Side-chain changes in a minibinder against a DUF937 protein

Our target was a DUF937 domain-containing protein from Streptomycetaceae. The site was a mostly helical patch with prolines, a tyrosine and several acidic side chains, and facing it was a helical minibinder of 89 residues. Every structure and outcome here was predicted by computer, and none was tested at the bench.

The target sequence was: MAGTDLGSLLGGLLGGGQAAARGNLLSALLDALGGGSGGNALPGLLQQLQEGGLGKAVESWVGTGANEPVSGPDVAQALPYQVLERVAQQTGTSPEHAADDLAQALPQAIDKLTPGGSVPEGSLEDLLRERG

The starting binder was: SILDYIASFLKSEKLRAAEKDPDYKDLAASAKKLGEEIDSLISLMASGMSKLKSASGEEAEEIRHRISVAYGLFRNAIKELLEIIAILQ

Predicted starting complex, target first:
């Protein structure tokens, strides 16, 4: 557990039967957006999604209350193609499937990464280790 | 059309020059890769539309979903390539 990568920590945060796959998927996404080890790509991800037409969905995920769903086509349009291609390569799938998988994972992931309705500062890895 | 414009740029001397320029070679490589991916996405969507002619029920809905995702990727790849073209001109 100690010294595991961001994907394992995100999988632990999300839980459930698909925790490892979703953790790896989200880690690949944050890495593709330039978060790197010890960084925090979450603000950049939210900005990309907002600029890509998903602003209301992002607000629902960060805010309190029910999370609005998004679709694979929405994600495919909202994120840069090269980001989705890198996620697909790192997870052994296609950009098409990566968009669908992210559409399923993003609402819960962003909700859990923004406790209290705020975007955390500092290293995501450190923050997730503190959450435990 | 936008596709004709993109195709013309990808055959242009400006792109060939950018490929040889250390300051632009990575951007030129990205443009070429995006061009190839756009062609692949067009082929994927065309293949999906052809398969729809003989599909029904859940199979047809899955094919429509795949085409919708491919179209989103296609739009974004076009946008990204046009941004690179604007830089390289």
């Amino acid at each position: 557990m100690a010294g595991t990568d961001l994907g394992s920590l995100l999988g632990g945060l999300l839980g459930g039967g698909q925790a490892a796959a979703r953790g790896n998927l989200l880690s690949a996404l944050l890495d593709a957006l330039g978060g790197g080890s010890g960084g925090n790509a979450l603000p950049g991800l939210l900005q990309q999604l907002q600029e890509g037409g998903l602003g209301k969905a992002v607000e629902s995920w960060v805010g309190t209350g029910a999370n609005e769903p998004v679709s694979g086509p929405d994600v495919a349009q909202a994120l840069p193609y090269q980001v989705l291609e890198r996620v697909a390569q790192q997870t052994g799938t296609s950009p098409e499937h990566a968009a669908d998988d992210l559409a399923q994972a993003l609402p819960q992931a962003i909700d859990k990464l923004t406790p209290g309705g705020s975007v955390p500062e500092g290293s995501l890895e450190d923050l997730l280790r503190e959450r435990g | 059309s936008i596709l004709d414009y993109i195709a013309s740029f990808l055959k242009s001397e400006k792109l060939r020059a950018a490929e040889k320029d250390p300051d632009y070679k990575d951007l030129a490589a990205s443009a070429k890769k995006l061009g190839e991916e756009i062609d692949s996405l067009i082929s994927l969507m065309a293949s999906g539309m052809s398969k729809l002619k003989s599909a029904s029920g859940e199979e047809a809905e899955e094919i429509r979903h795949r085409i919708s995702v491919a179209y989103g990727l296609f739009r974004n790849a076009i946008k990204e390539l046009l941004e690179i073209i604007a830089i390289l001109q």

Each mutant was compared with the parent sequence, meaning the best binder up to that point. All mutations were in the binder.

We began with N76->L in the binder's fourth helix, where the asparagine hydrogen-bonded to the backbone of target A76, Q77 and L79. Predicted binding was greatly reduced. The mutant could not be placed reliably on the target, probably because leucine, though similar in size, has no polar group to offer that backbone.

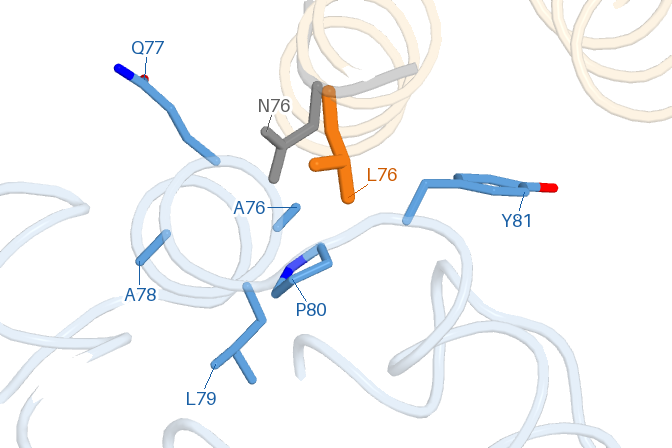
N76->L overlaid on the parent's pose near target A76, Q77 and L79, with the old side chain gray, the new one orange and target residues blue. Here and below, any dashes link polar atoms that lie close in one sampled model; the text follows the consensus of the predictions, so the two can differ.

A turn along the helix came E80->Y. The glutamate rested against target P80 and Y81 and hydrogen-bonded to the backbone of Y81. This mutation sharply reduced predicted binding and left no trustworthy arrangement of the pair. A bulky ring presumably could not reproduce the carboxylate's backbone bond.

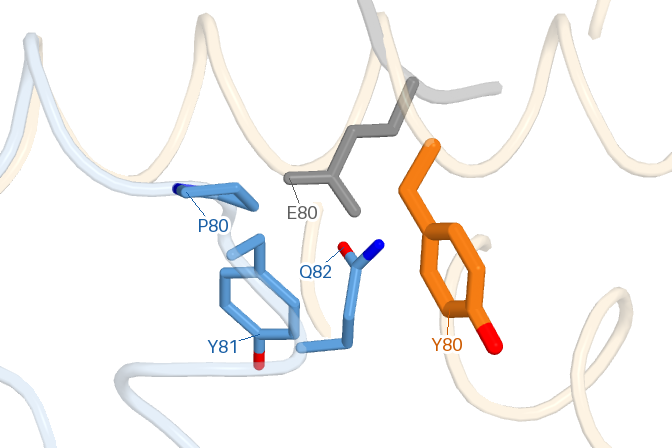
E80->Y beside target P80, Y81 and Q82.

E80->S replaced the same glutamate, with its contacts to target P80 and Y81. Predicted binding was reduced, though less severely than with tyrosine. Placement was again uncertain. Serine may have been too short to reach the backbone, yet easier to accommodate than a ring.

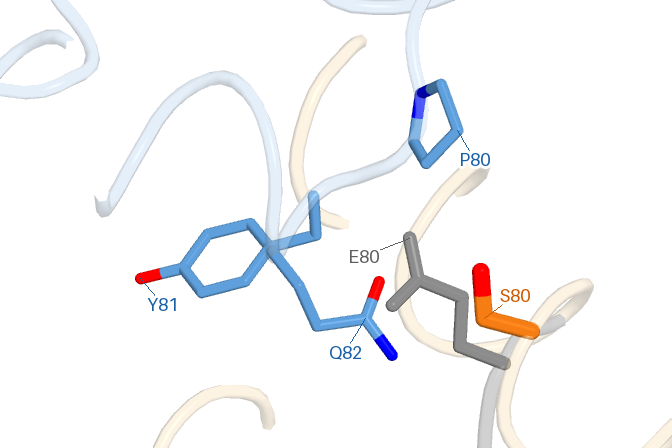
E80->S beside target P80, Y81 and Q82.

In the third helix, E37->L changed a glutamate that lay against target Y81 and hydrogen-bonded to it, while sitting near the like charge of target E85. The result was a large reduction in predicted binding, with no dependable bound structure. The bond to the tyrosine may have been worth more than any relief from repulsion.

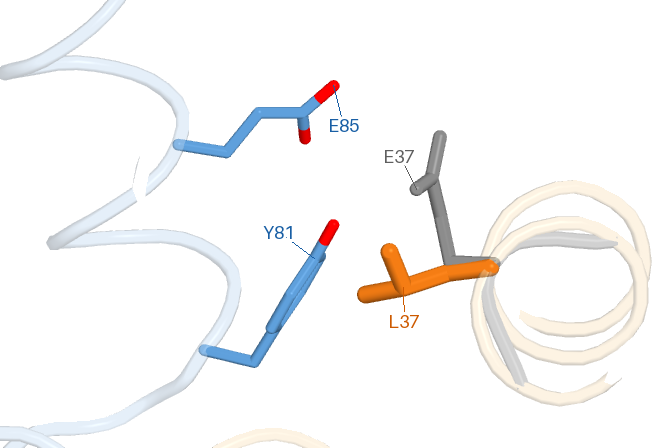
E37->L overlaid on the parent's pose, with target Y81 and E85.

G72->N added a side chain to a fourth-helix glycine that only grazed target A76 and Q77. Predicted binding was strongly reduced. No clear docking emerged, and one plausible reading is that the helices approached too closely here to admit asparagine.

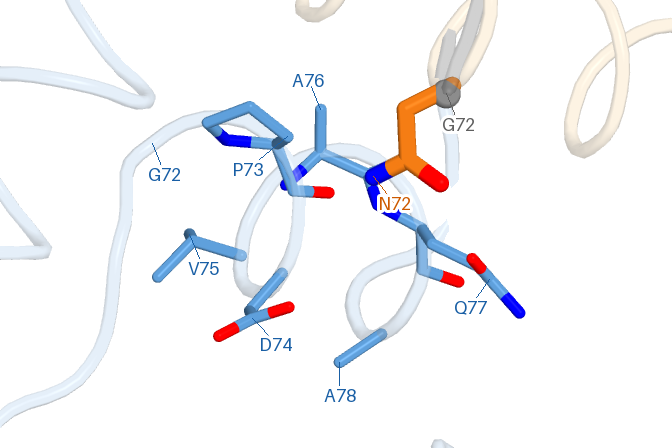
Binder G72->N overlaid on the parent's pose, near target P73, A76 and Q77.

Back in the third helix, K33->N replaced a lysine that formed a salt bridge with target E85. That greatly reduced predicted binding, and the binder's position became uncertain. Short, neutral asparagine cannot pair charges with a glutamate, which likely explained the loss.

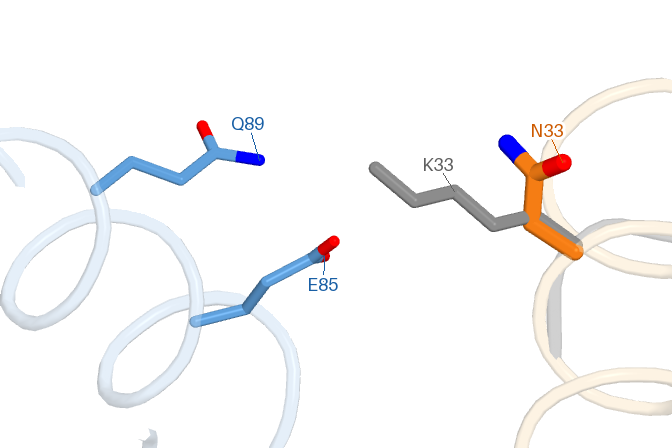
K33->N overlaid on the parent's pose, with target E85 and Q89.

L73->A shortened a fourth-helix leucine nestled among target A76, Y81, P95 and E96. We saw a steep reduction in predicted binding. The complex was poorly defined, perhaps because a methyl group left the middle of the interface underfilled.

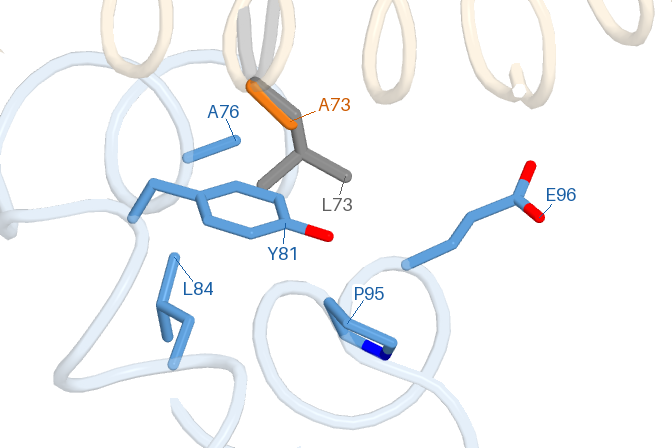
L73->A overlaid on the parent's pose, among target A76, Y81, P95 and E96.

Earlier in that helix, H65->Y replaced a histidine that touched target P73 and D100 and hydrogen-bonded to D100. Predicted binding was greatly improved. Tyrosine kept those contacts and added a hydrogen bond to the backbone of target G72, while binder E80 gained one to target Q82. The longer reach of its hydroxyl probably let it engage both aspartate and backbone while the ring lay against proline. This mutant became the parent sequence.

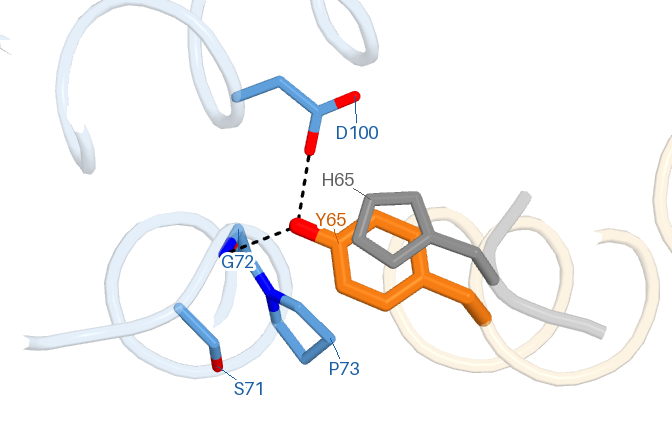
H65->Y with target S71, G72, P73 and D100.

On that background, R75->E reversed the charge of a fourth-helix arginine that just brushed target Q77. Predicted binding was heavily reduced, and no reliable complex was obtained. So slight a contact did not explain this, although extra negative charge may have been unwelcome near an acidic site.

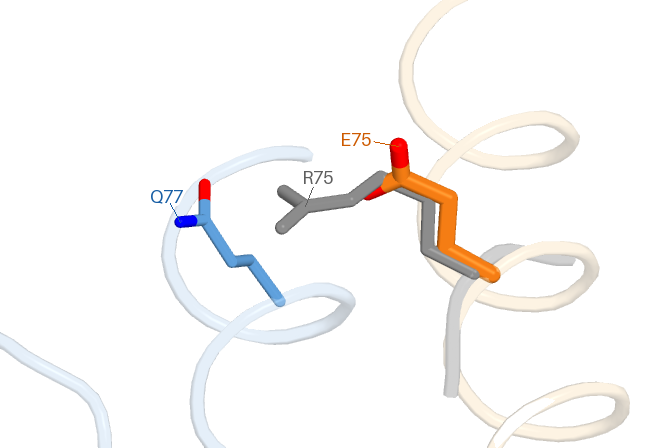
R75->E overlaid on the parent's pose, beside target Q77.

Y65->F removed the hydroxyl from the tyrosine that lay against target P73 and D100 and bonded to D100 and the G72 backbone. A large reduction in predicted binding followed, leaving the docking in doubt. Since the ring remained, this pointed to the importance of hydrogen bonding, which histidine and tyrosine had both supplied.

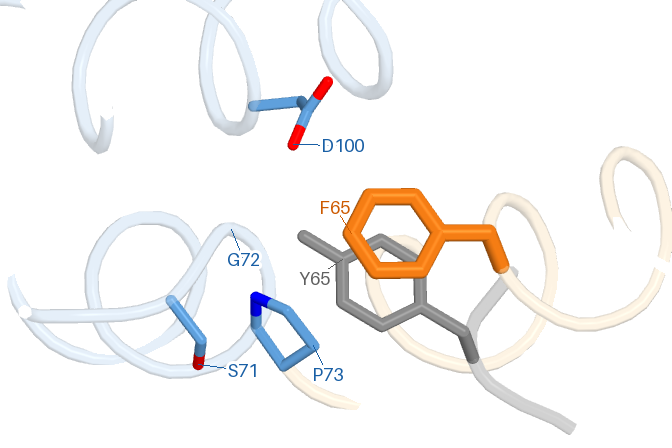
Y65->F with target S71, G72, P73 and D100.

Next was L34->N in the third helix, where leucine now leaned on target Y81 and Q82. Predicted binding was much reduced. The mutant found no convincing position, and I would infer that a smaller, polar amide made a poor cover for the target's aromatic ring.

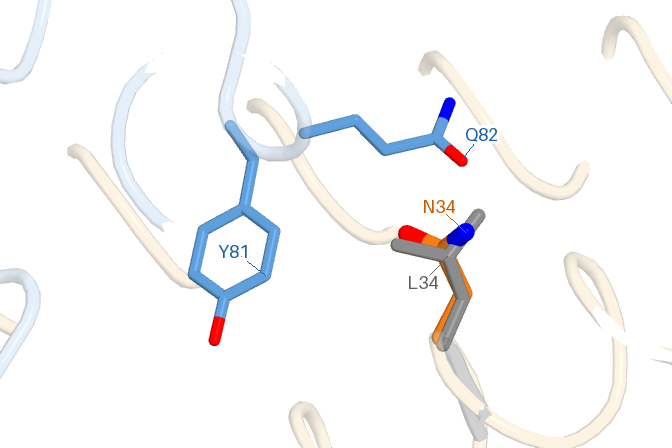
L34->N overlaid on the parent's pose, with target Y81 and Q82.

L73->W enlarged the leucine surrounded by target A76, Y81, P95 and E96. The mutation greatly reduced predicted binding, and its contacts could not be assigned with confidence. Taken with the alanine mutant, it suggested a space that leucine filled and tryptophan overcrowded.

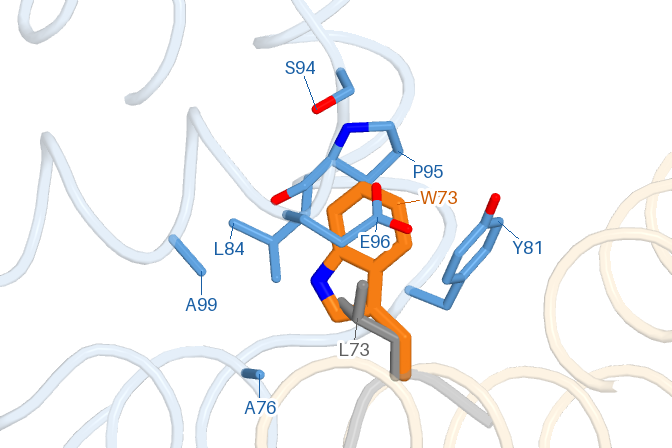
L73->W overlaid on the parent's pose, among target A76, Y81, L84, P95 and E96.

With N76->E we returned to the asparagine that bonded to the backbone of target A76, Q77 and L79. Predicted binding was sharply reduced, without a well-defined complex. Backbone carbonyls need a hydrogen-bond donor, and neither glutamate nor leucine carries one on its side chain, which could account for both results.

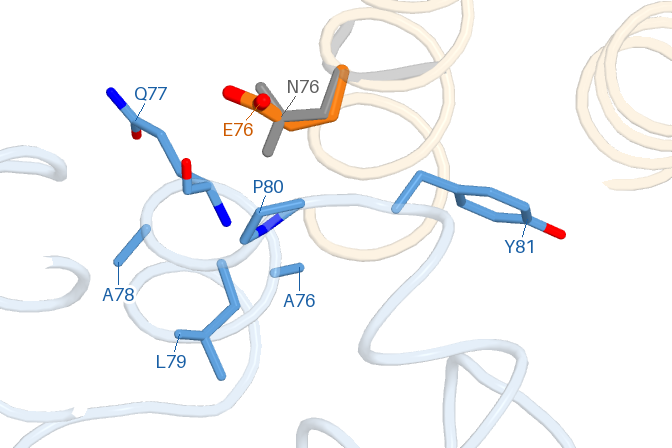
N76->E overlaid on the parent's pose, near target A76, Q77 and L79.

V69->K changed a fourth-helix valine tucked against target G72, P73 and E96. Here predicted binding was strongly reduced, and the bound geometry was unclear. Despite the acidic residues nearby, a long, charged lysine probably did not fit this close-packed spot.

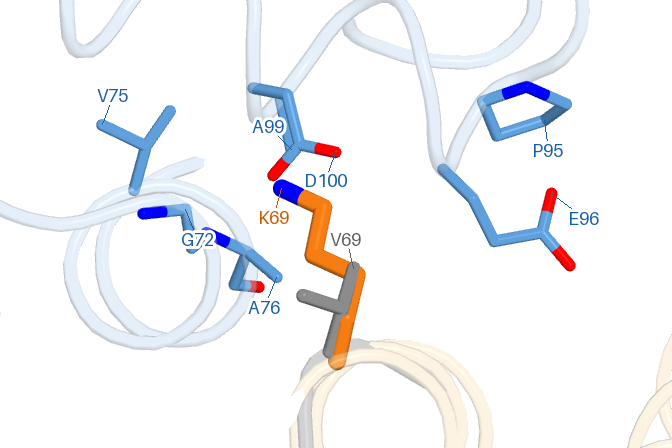
V69->K overlaid on the parent's pose, near target G72, E96 and D100.

V69->N put an amide where that valine met target G72, P73 and E96. It too greatly reduced predicted binding and gave no secure placement. Asparagine is much nearer valine in size, so the position seemed to need a side chain that was nonpolar as well as compact.

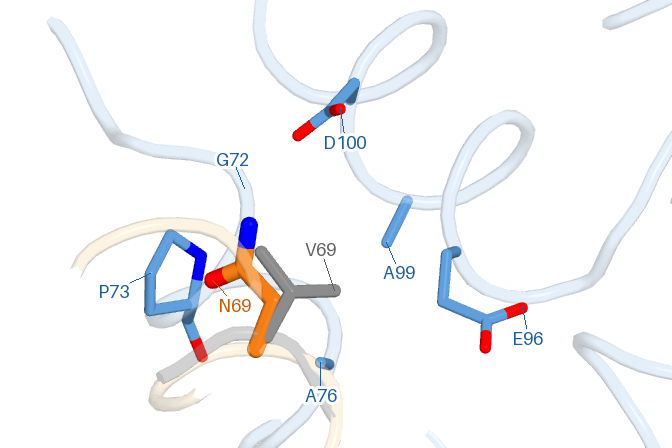
V69->N overlaid on the parent's pose, near target G72, P73 and E96.

Next door, A70->R replaced an alanine that had no consistent contact with the target. Predicted binding was improved. The arginine lay along target E96 and formed a salt bridge with it, and binder R66 gained a bridge to the same glutamate. A long, positive side chain apparently reached an acidic group that alanine could not. This mutation was kept.

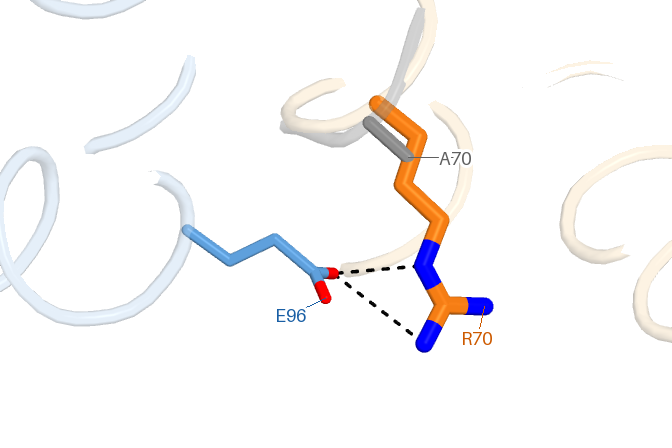
A70->R beside target E96.

The best design of the series therefore carried H65->Y + A70->R, and its predicted binding was greatly improved over the start, with a confidently modelled interface.

Its sequence was: SILDYIASFLKSEKLRAAEKDPDYKDLAASAKKLGEEIDSLISLMASGMSKLKSASGEEAEEIRYRISVRYGLFRNAIKELLEIIAILQ

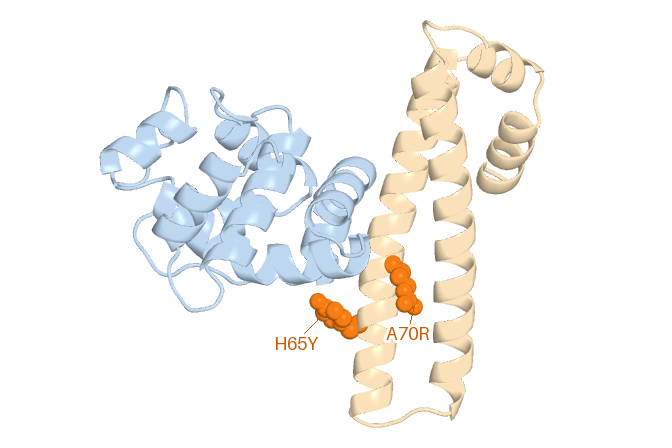
The whole final complex, with the target pale blue, the binder pale orange and the side chains from H65->Y + A70->R as orange spheres.

So what did this target want from a binder? Along the binder's fourth helix, the predictions favored a closely fitted nonpolar center: compact V69, medium-sized L73 and glycine at position 72. Hydrogen bonds flanked it, with the hydroxyl of binder Y65 reaching target D100 and the G72 backbone on one side, and the amide of binder N76 and carboxylate of E80 meeting target backbone on the other. From the third helix, nonpolar L34 and hydrogen-bonding E37 held target Y81.

Around the edge, the predictions favored long, positive side chains, with binder K33 facing target E85 and binder R66 and R70 facing target E96. They argued against an acid at binder position 75, against stripping away hydrogen-bonding groups, and against hollowing out, crowding or adding polarity to the center.